User: The target is a YokE-like PH domain-containing protein from Lachnospiraceae: MKVQKILLELKKNNLLDDRDIFTYATIQNAFGGAIEVIRGGVLISVCHEKLYIHRAKLDNSYGECYFEFYVSELQDVKGKAGLFGGRFSFVVNGQRYRFQLPSRANAFVDYFTKK

The starting binder is an antibody Fv: VH: EVQLVQSGPELKKPGASVKVSCKASGYVFLMYDINWVRQAPGQGLEWMGWISTSEDKPTYADDFKGRFVFSLDTSVSTAYLQISSLKAEDTAVYYCERLGQPTNWGQGTLVTVSS VL: DIQVTQSPSSLSASVGDRVTITCITSTDIEDLLNWYQQKPGKVPKLLISGDGTLQPGVPSRFSGSGSGTDFTLTISSLQPEDVATYYCLQEDDGILTFGQGTKVEIK

A model of the two together, with the target as the first chain:
């Protein structure tokens, strides 16, 4: 699926706004209970005050929503971009969420880490 | 298993065009950017630029602005390098590299430009 | 025009020797440099990323060091399988520049 079509679909569904704050990522958490294993990647997007985390499919399309948070409820946000990949994490309700970012995710990281 | 498989060798005359393909498999294509690197016979590595797969946006090194065009077909997880107005000095092996951890390289595509 | 000066261009050493390869960057670097290895007839591979991370499967005899504009790749005890050409890679504001390469051979 072409990236422009994915972005248009996200915007149509109010999962991404015109700031275009999104990234693919690999979730690094192990979750007990209902979420046994998250395999493959995720798509993280921001629309207004909310952050959405969806399943990313091998054809680049997105599937079910795994998590939905207010950006304001993210605590202890950490991020570092890198040429060969990066890291991103935050805490919500005492649970740390960890992600491996793709190469050169500077714009995404900057949105969450610049004062 | 992550793989980048490049198109076969090309023999061209000066002034012709060539299009090198780099087909990726085994991962979410939009998660990782694609780097293009060339190596003339007996010479070192030369960075040509990269393309952001999630944004469909190339960045070119100064010496490669003009005749060199990076493009994508995300529906088949493939990156392309097109070289127009070929010159003898364009004779080299052209590599695609997935910028990630770990990195993955295509096998290289030899382009020979000979009168 | 960004330049990275890599030295020496070639070296020959005995098995077990300590080998050092130096790159001087055109701008100050807060992190370390990236280092690639290319064995004869093979595609290049990343050895050490600029955050100091030794890539999976890379032996611990490889290390990167330096600060400012002066950076060094060290092989603490050269082995026969380390015969290769080594390249540093500078990243500056989205522009990448390889050093000219250092060919390492066994005496």
């Amino acid at each position: 699926m072409k990236v422009q079509k994915i972005l248009l679909e996200l915007k149509k569904n109010n999962l991404l706004d015109d700031r275009d704050i999104f990234t693919y990522a690999t979730i690094q958490n192990a979750f007990g209970g209902a979420i046994e294993v998250i395999r493959g990647g995720v798509l993280i997007s921001v629309c207004h005050e909310k952050l959405y985390i969806h399943r990313a499919k091998l054809d680049n399309s997105y599937g079910e929503c795994y998590f939905e948070f207010y950006v304001s409820e993210l605590q202890d946000v950490k991020g570092k971009a890198g040429l060969f990949g990066g890291r991103f994490s935050f805490v919500v309700n005492g649970q740390r969420y960890r992600f491996q970012l793709p190469s050169r995710a500077n714009a995404f990281v900057d949105y969450f880490t610049k004062k | 298993e992550v793989q980048l498989v490049q198109s076969g060798p090309e023999l061209k005359k000066p002034g012709a065009s060539v299009k090198v393909s780099c087909k990726a498999s085994g991962y979410v294509f939009l998660m990782y950017d694609i780097n293009w690197v060339r190596q003339a016979p007996g010479q070192g590595l030369e960075w040509m630029g990269w393309i952001s797969t999630s944004e469909d946006k190339p960045t070119y090194a100064d010496d490669f602005k003009g005749r060199f065009v990076f493009s994508l077909d995300t529906s088949v997880s493939t990156a392309y390098l097109q070289i127009s107005s070929l010159k003898a000095e364009d004779t080299a092996v052209y590599y695609c590299e997935r910028l990630g951890q770990p990195t993955n390289w295509g096998q290289g595509t030899l382009v020979t430009v000979s009168s | 025009d960004i330049q990275v000066t890599q030295s020496p261009s070639s070296l020959s050493a005995s098995v077990g020797d300590r080998v050092t390869i130096t790159c001087i960057t055109s701008t100050d670097i807060e992190d370390l440099l990236n280092w690639y290895q290319q064995k004869p007839g093979k595609v290049p591979k990343l050895l050490i990323s600029g955050d100091g991370t030794l890539q999976p499967g890379v032996p611990s005899r490889f290390s990167g060091s330096g600060s400012g504009t002066d950076f060094t790749l060290t092989i603490s005890s050269l082995q026969p399988e380390d015969v290769a050409t080594y390249y540093c890679l500078q990243e500056d504001d989205g522009i990448l520049t390889f050093g000219q390469g250092t060919k390492v051979e066994i005496k």

What does the site look like?

Model: All structures and binding effects here come from computation, not experiment. Numbering is sequential along each chain. Heavy CDR-H1 lies against the target's strand residues Y24 to T26 and nearby N60. Heavy CDR-H3 and the light chain gather around target loop residues L83 and F84, while heavy D33 and W50 meet target S103 and R104.

User: What does light N34T do?

Model: It is predicted to bind about as well as the start. Either side chain at this CDR-L1 position rests against target F84, and heavy L99 picks up target S103 to no clear benefit. N34 stays.

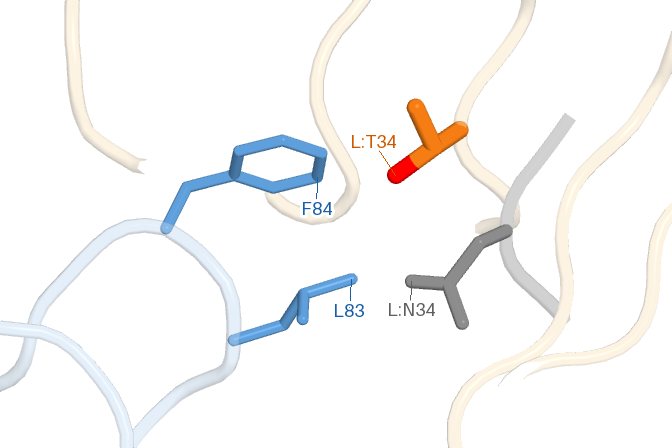
Light N34T near target L83 and F84, with the old side chain gray, the new one orange and target residues blue. Only one of the repeated predictions is pictured each time, with dashes for its possible hydrogen bonds; some don't hold up in repeat predictions, and the text doesn't count them.

User: And heavy D33N?

Model: This mutant is predicted to bind better and becomes the working design. In CDR-H1, D33 hydrogen-bonds to target S103; N33 does too, and also bonds to its backbone. The amide can donate hydrogen bonds where a carboxylate only accepts, which may explain the gain.

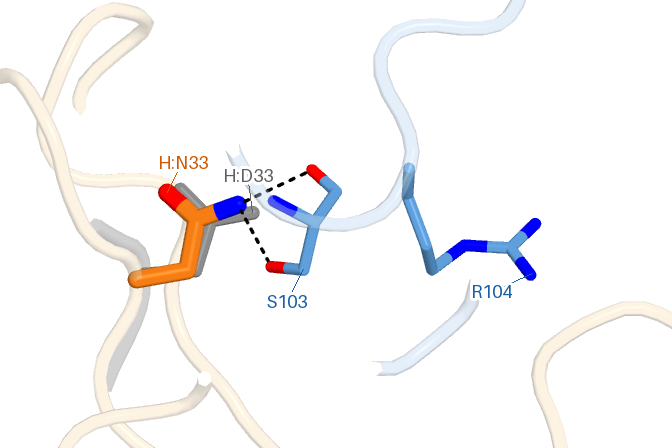
Heavy D33N beside target S103 and R104.

User: What about heavy M31S?

Model: Predicted binding is far worse, so M31 stays. Methionine stretches from CDR-H1 across target Y24, A25, T26 and G41, whereas serine only grazes Y24, A25 and P102 and probably leaves that surface unfilled. The salt bridge from light D31 to target K80 also disappears.

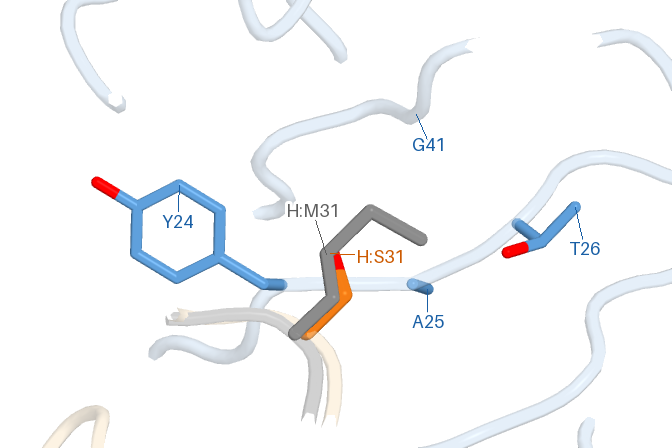
Heavy M31S with target Y24, A25, T26 and G41.

User: How does heavy G100S fare?

Model: Predicted binding is essentially unchanged, and glycine is retained. Both residues merely brush target F84 from CDR-H3, though light S49 gains contact with that ring.

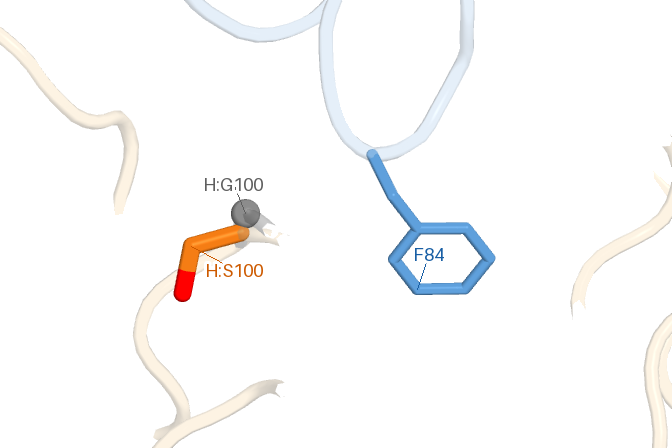
Heavy G100S next to target F84.

User: And heavy S54H, in CDR-H2?

Model: It is predicted to bind worse and is dropped. Serine hardly reaches target V3 and F22, while histidine settles against F22 and Y24. However, heavy V28 loses target N60, heavy M31 loses A25, and the K80 salt bridge goes. The ring may gain its contacts by displacing others.

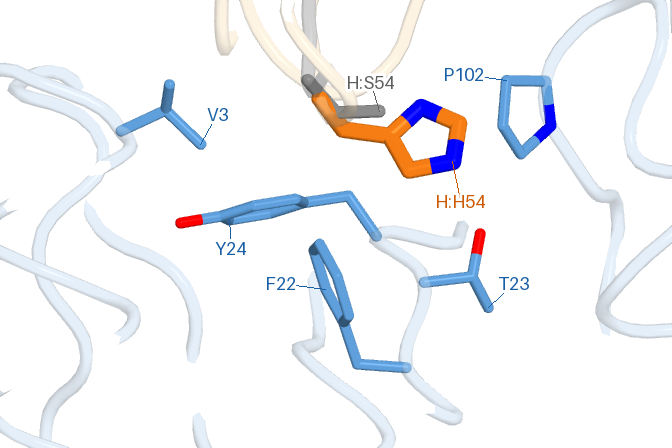
Heavy S54H among target V3, F22, Y24 and P102.

User: What happens with heavy M31W?

Model: The mutant is predicted to bind far worse and is discarded. With no reliable placement, its contacts cannot be read. The rigid indole may not fit where flexible methionine follows target Y24 to T26.

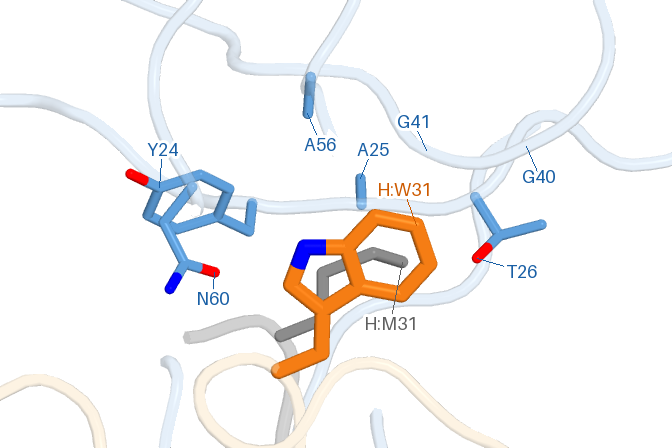
Heavy M31W near target Y24, A25, T26 and G41.

User: What about heavy V28I with heavy L99I?

Model: Together they are predicted to bind better, and both join the working design. In CDR-H1, I28 keeps target Y24 and L58 and trades N60 for A56 and K57. In CDR-H3, I99 keeps F84 and adds S103. Closer nonpolar packing may outweigh the loss of the K80 salt bridge, but neither substitution can be credited alone.

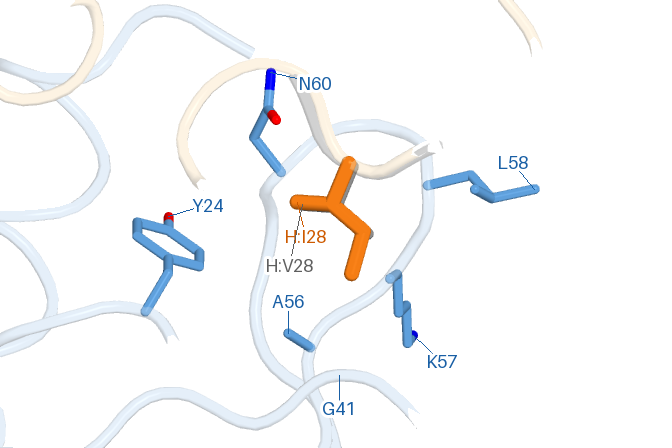
Heavy V28I with target Y24, A56, K57, L58 and N60.

User: And heavy F29D with light S49R?

Model: This pair is predicted to bind far worse, and neither is kept. Beforehand, heavy F29 bonds to target N60 through its backbone, and the framework residue light S49 touches F84. The mutant has no dependable pose. Either new charge could be responsible, by unsettling CDR-H1 or crowding F84.

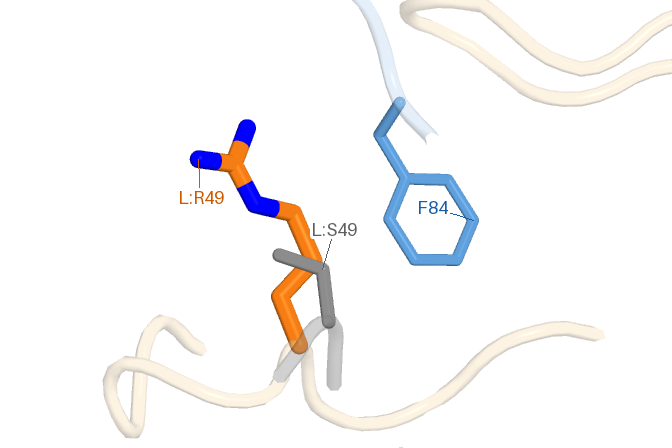
Light S49R beside target F84.

User: What does heavy W50D change?

Model: Predicted binding stays about level, so W50 remains. Tryptophan lies against target R104 from CDR-H2, and aspartate forms a salt bridge with it instead, while light S49 loses F84. Ring packing and charge pairing seem comparable here.

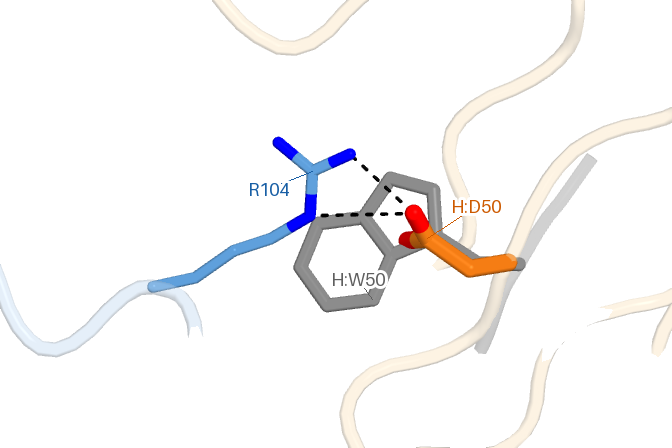
Heavy W50D facing target R104.

User: And heavy M31Y?

Model: Tyrosine is predicted to bind worse, and methionine stays. It keeps target Y24 and hydrogen-bonds to the backbone of G41 and V42, but gives up A25. Taken with serine and tryptophan, this suggests the site prefers a long, flexible, nonpolar chain.

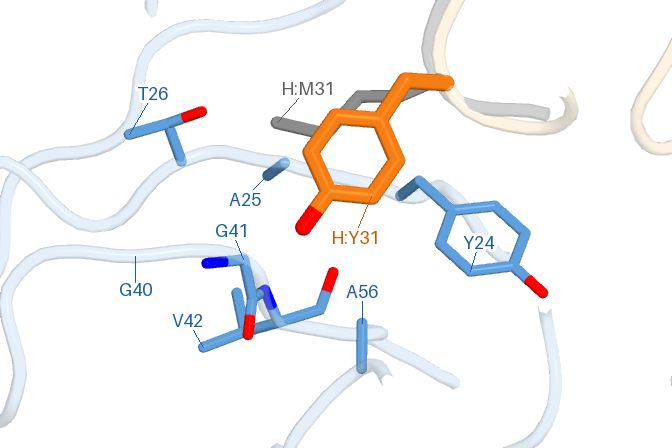
Heavy M31Y with target Y24, A25, G41 and V42.

User: What about heavy I28Y plus heavy F29H?

Model: Predicted binding is far worse, so both are set aside. I28's contacts with target Y24 and A56 to L58, and F29's backbone bond to N60, give way to an uncertain pose. Tyrosine may be too bulky, or histidine may alter the loop; the effects cannot be separated.

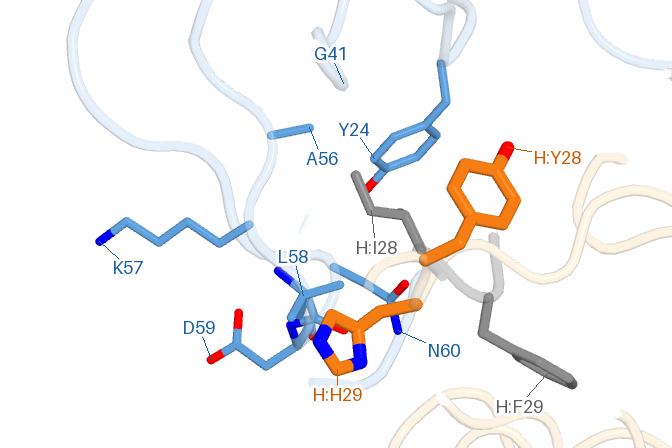
Heavy I28Y and F29H, laid onto the earlier design's pose, near target Y24, A56, L58 and N60.

User: How about light L96F, in CDR-L3?

Model: It is predicted to bind worse, and leucine is kept. Both side chains lean on target L83, so the contacts do not explain the difference.

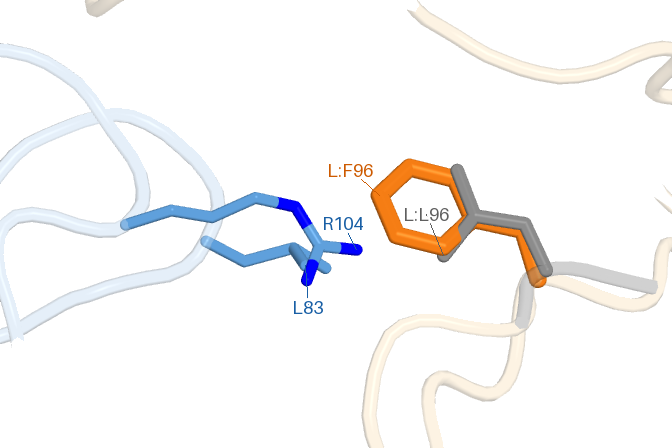
Light L96F with target L83 and R104.

User: And heavy L30S?

Model: This mutant is predicted to bind far worse and is not adopted. Serine keeps target Y24 and N60, even adding a hydrogen bond to N60, but loses leucine's contact with V3. Heavy I28 also leaves Y24. The polar bond apparently cannot replace nonpolar bulk in this part of CDR-H1.

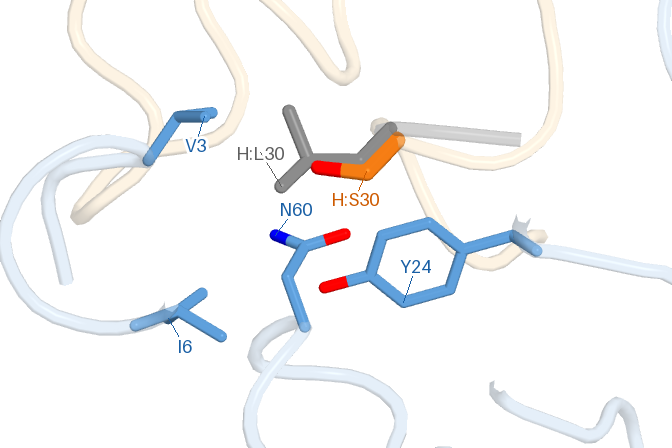
Heavy L30S among target V3, I6, Y24 and N60.

User: What does heavy Y27R do?

Model: Arginine is predicted to bind far worse, so Y27 stays. The tyrosine only skims target L58, and the mutant cannot be placed with confidence. Its ring may matter for shaping CDR-H1 more than for direct contact.

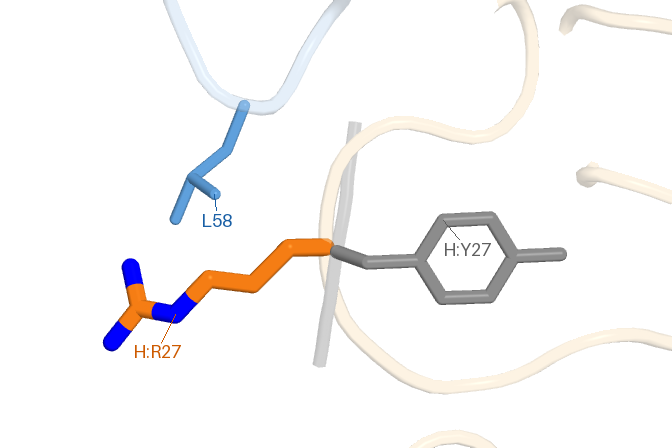
Heavy Y27R near target L58.

User: And heavy S54T?

Model: Threonine is predicted to bind better and enters the working design. Where serine grazes target V3 and F22, it sits against F22 and Y24. Histidine reaches the same rings, but a single added methyl seems to do so without disturbing other contacts.

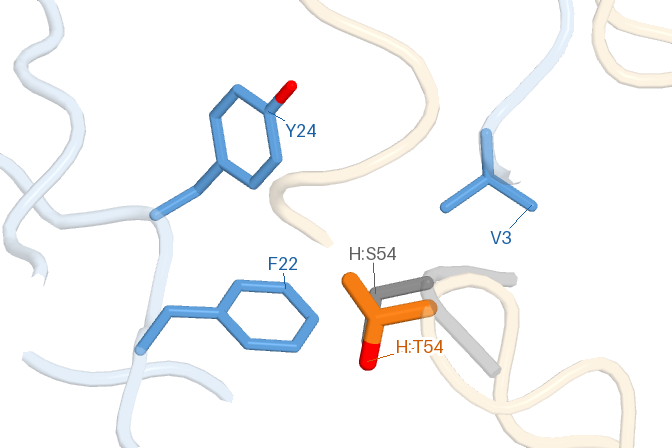
Heavy S54T with target V3, F22 and Y24.

User: What about heavy Y27D?

Model: It is predicted to bind worse and is not carried forward. Aspartate, like tyrosine, scarcely meets target L58. Heavy T74 gains a bond to the backbone of target M1, while heavy M31 loses G41. As with arginine, removing the ring may shift the loop.

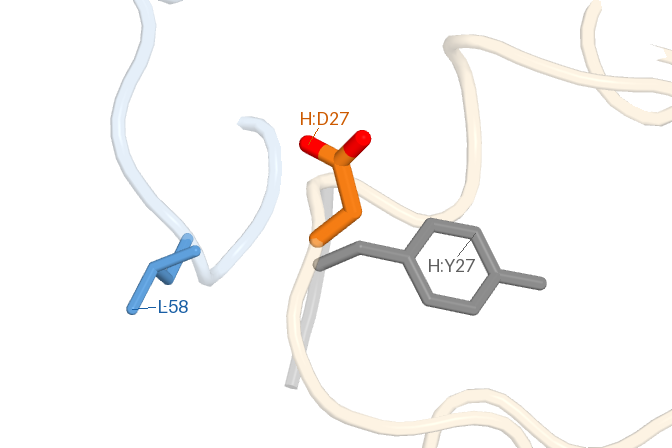
Heavy Y27D near target L58.

User: And heavy G100Y?

Model: Predicted binding is better, making this the working design. Glycine hardly touches target F84, but tyrosine lies against F84 to G86 and Q100 to P102, hydrogen-bonding to the G86 backbone. It seems to fill space that serine is too short to reach. Heavy M31 gains target T26, P102 and a backbone bond to S103. In exchange, heavy N33 loses its bond to the S103 backbone, heavy I99 leaves S103, and heavy W50 leaves R104.

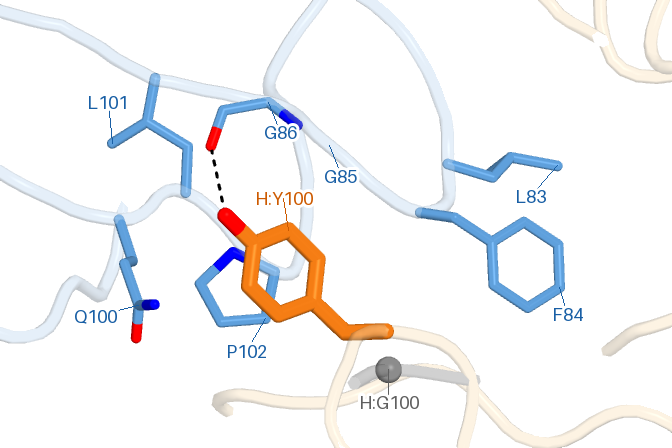
Heavy G100Y among target F84, G85, G86, Q100, L101 and P102.

User: Which design is best overall?

Model: The one carrying heavy V28I, D33N, S54T, L99I and G100Y, with the light chain unchanged. It is predicted to bind far better than the start, with a confidently modelled interface: VH: EVQLVQSGPELKKPGASVKVSCKASGYIFLMYNINWVRQAPGQGLEWMGWISTTEDKPTYADDFKGRFVFSLDTSVSTAYLQISSLKAEDTAVYYCERIYQPTNWGQGTLVTVSS VL: DIQVTQSPSSLSASVGDRVTITCITSTDIEDLLNWYQQKPGKVPKLLISGDGTLQPGVPSRFSGSGSGTDFTLTISSLQPEDVATYYCLQEDDGILTFGQGTKVEIK

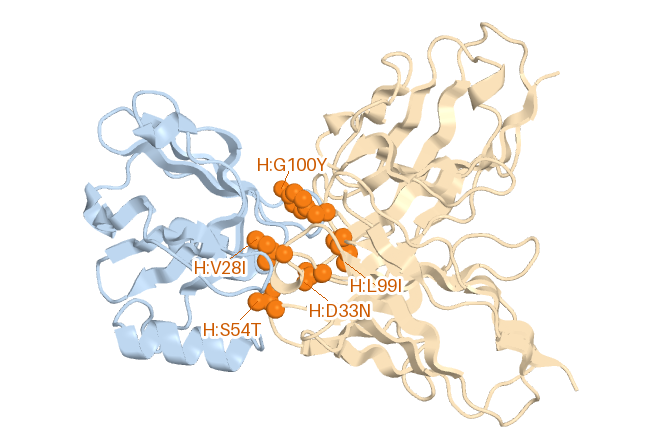
The final complex, with the target pale blue, the binder pale orange and side chains that differ from the start as orange spheres.

User: So what does this target want from a binder?

Model: The predictions favor nonpolar CDR-H1 side chains around target Y24: leucine at heavy 30, methionine at 31 and isoleucine at 28, the last supported only alongside I99. They also favor keeping heavy Y27, probably for loop shape, and compact threonine at heavy 54 against target F22.

Target L83 and F84 form the other anchor, enclosed by heavy I99 and light N34, L89, E91 and L96, with heavy Y100 reaching from F84 across to P102. Asparagine is preferred to aspartate at heavy 33, although its bonds to S103 do not persist in the final model. That model also pairs heavy E55, light D31 and light D51 with target R104, K80 and R87, respectively, but these positions are untested.

The predictions argue against serine at heavy 30 or 31, charge at heavy 27, and rings at heavy 31, heavy 54 or light 96. Both paired changes that replace heavy F29 also fare badly. A new hydrogen bond or salt bridge brings no predicted gain here when it costs existing packing.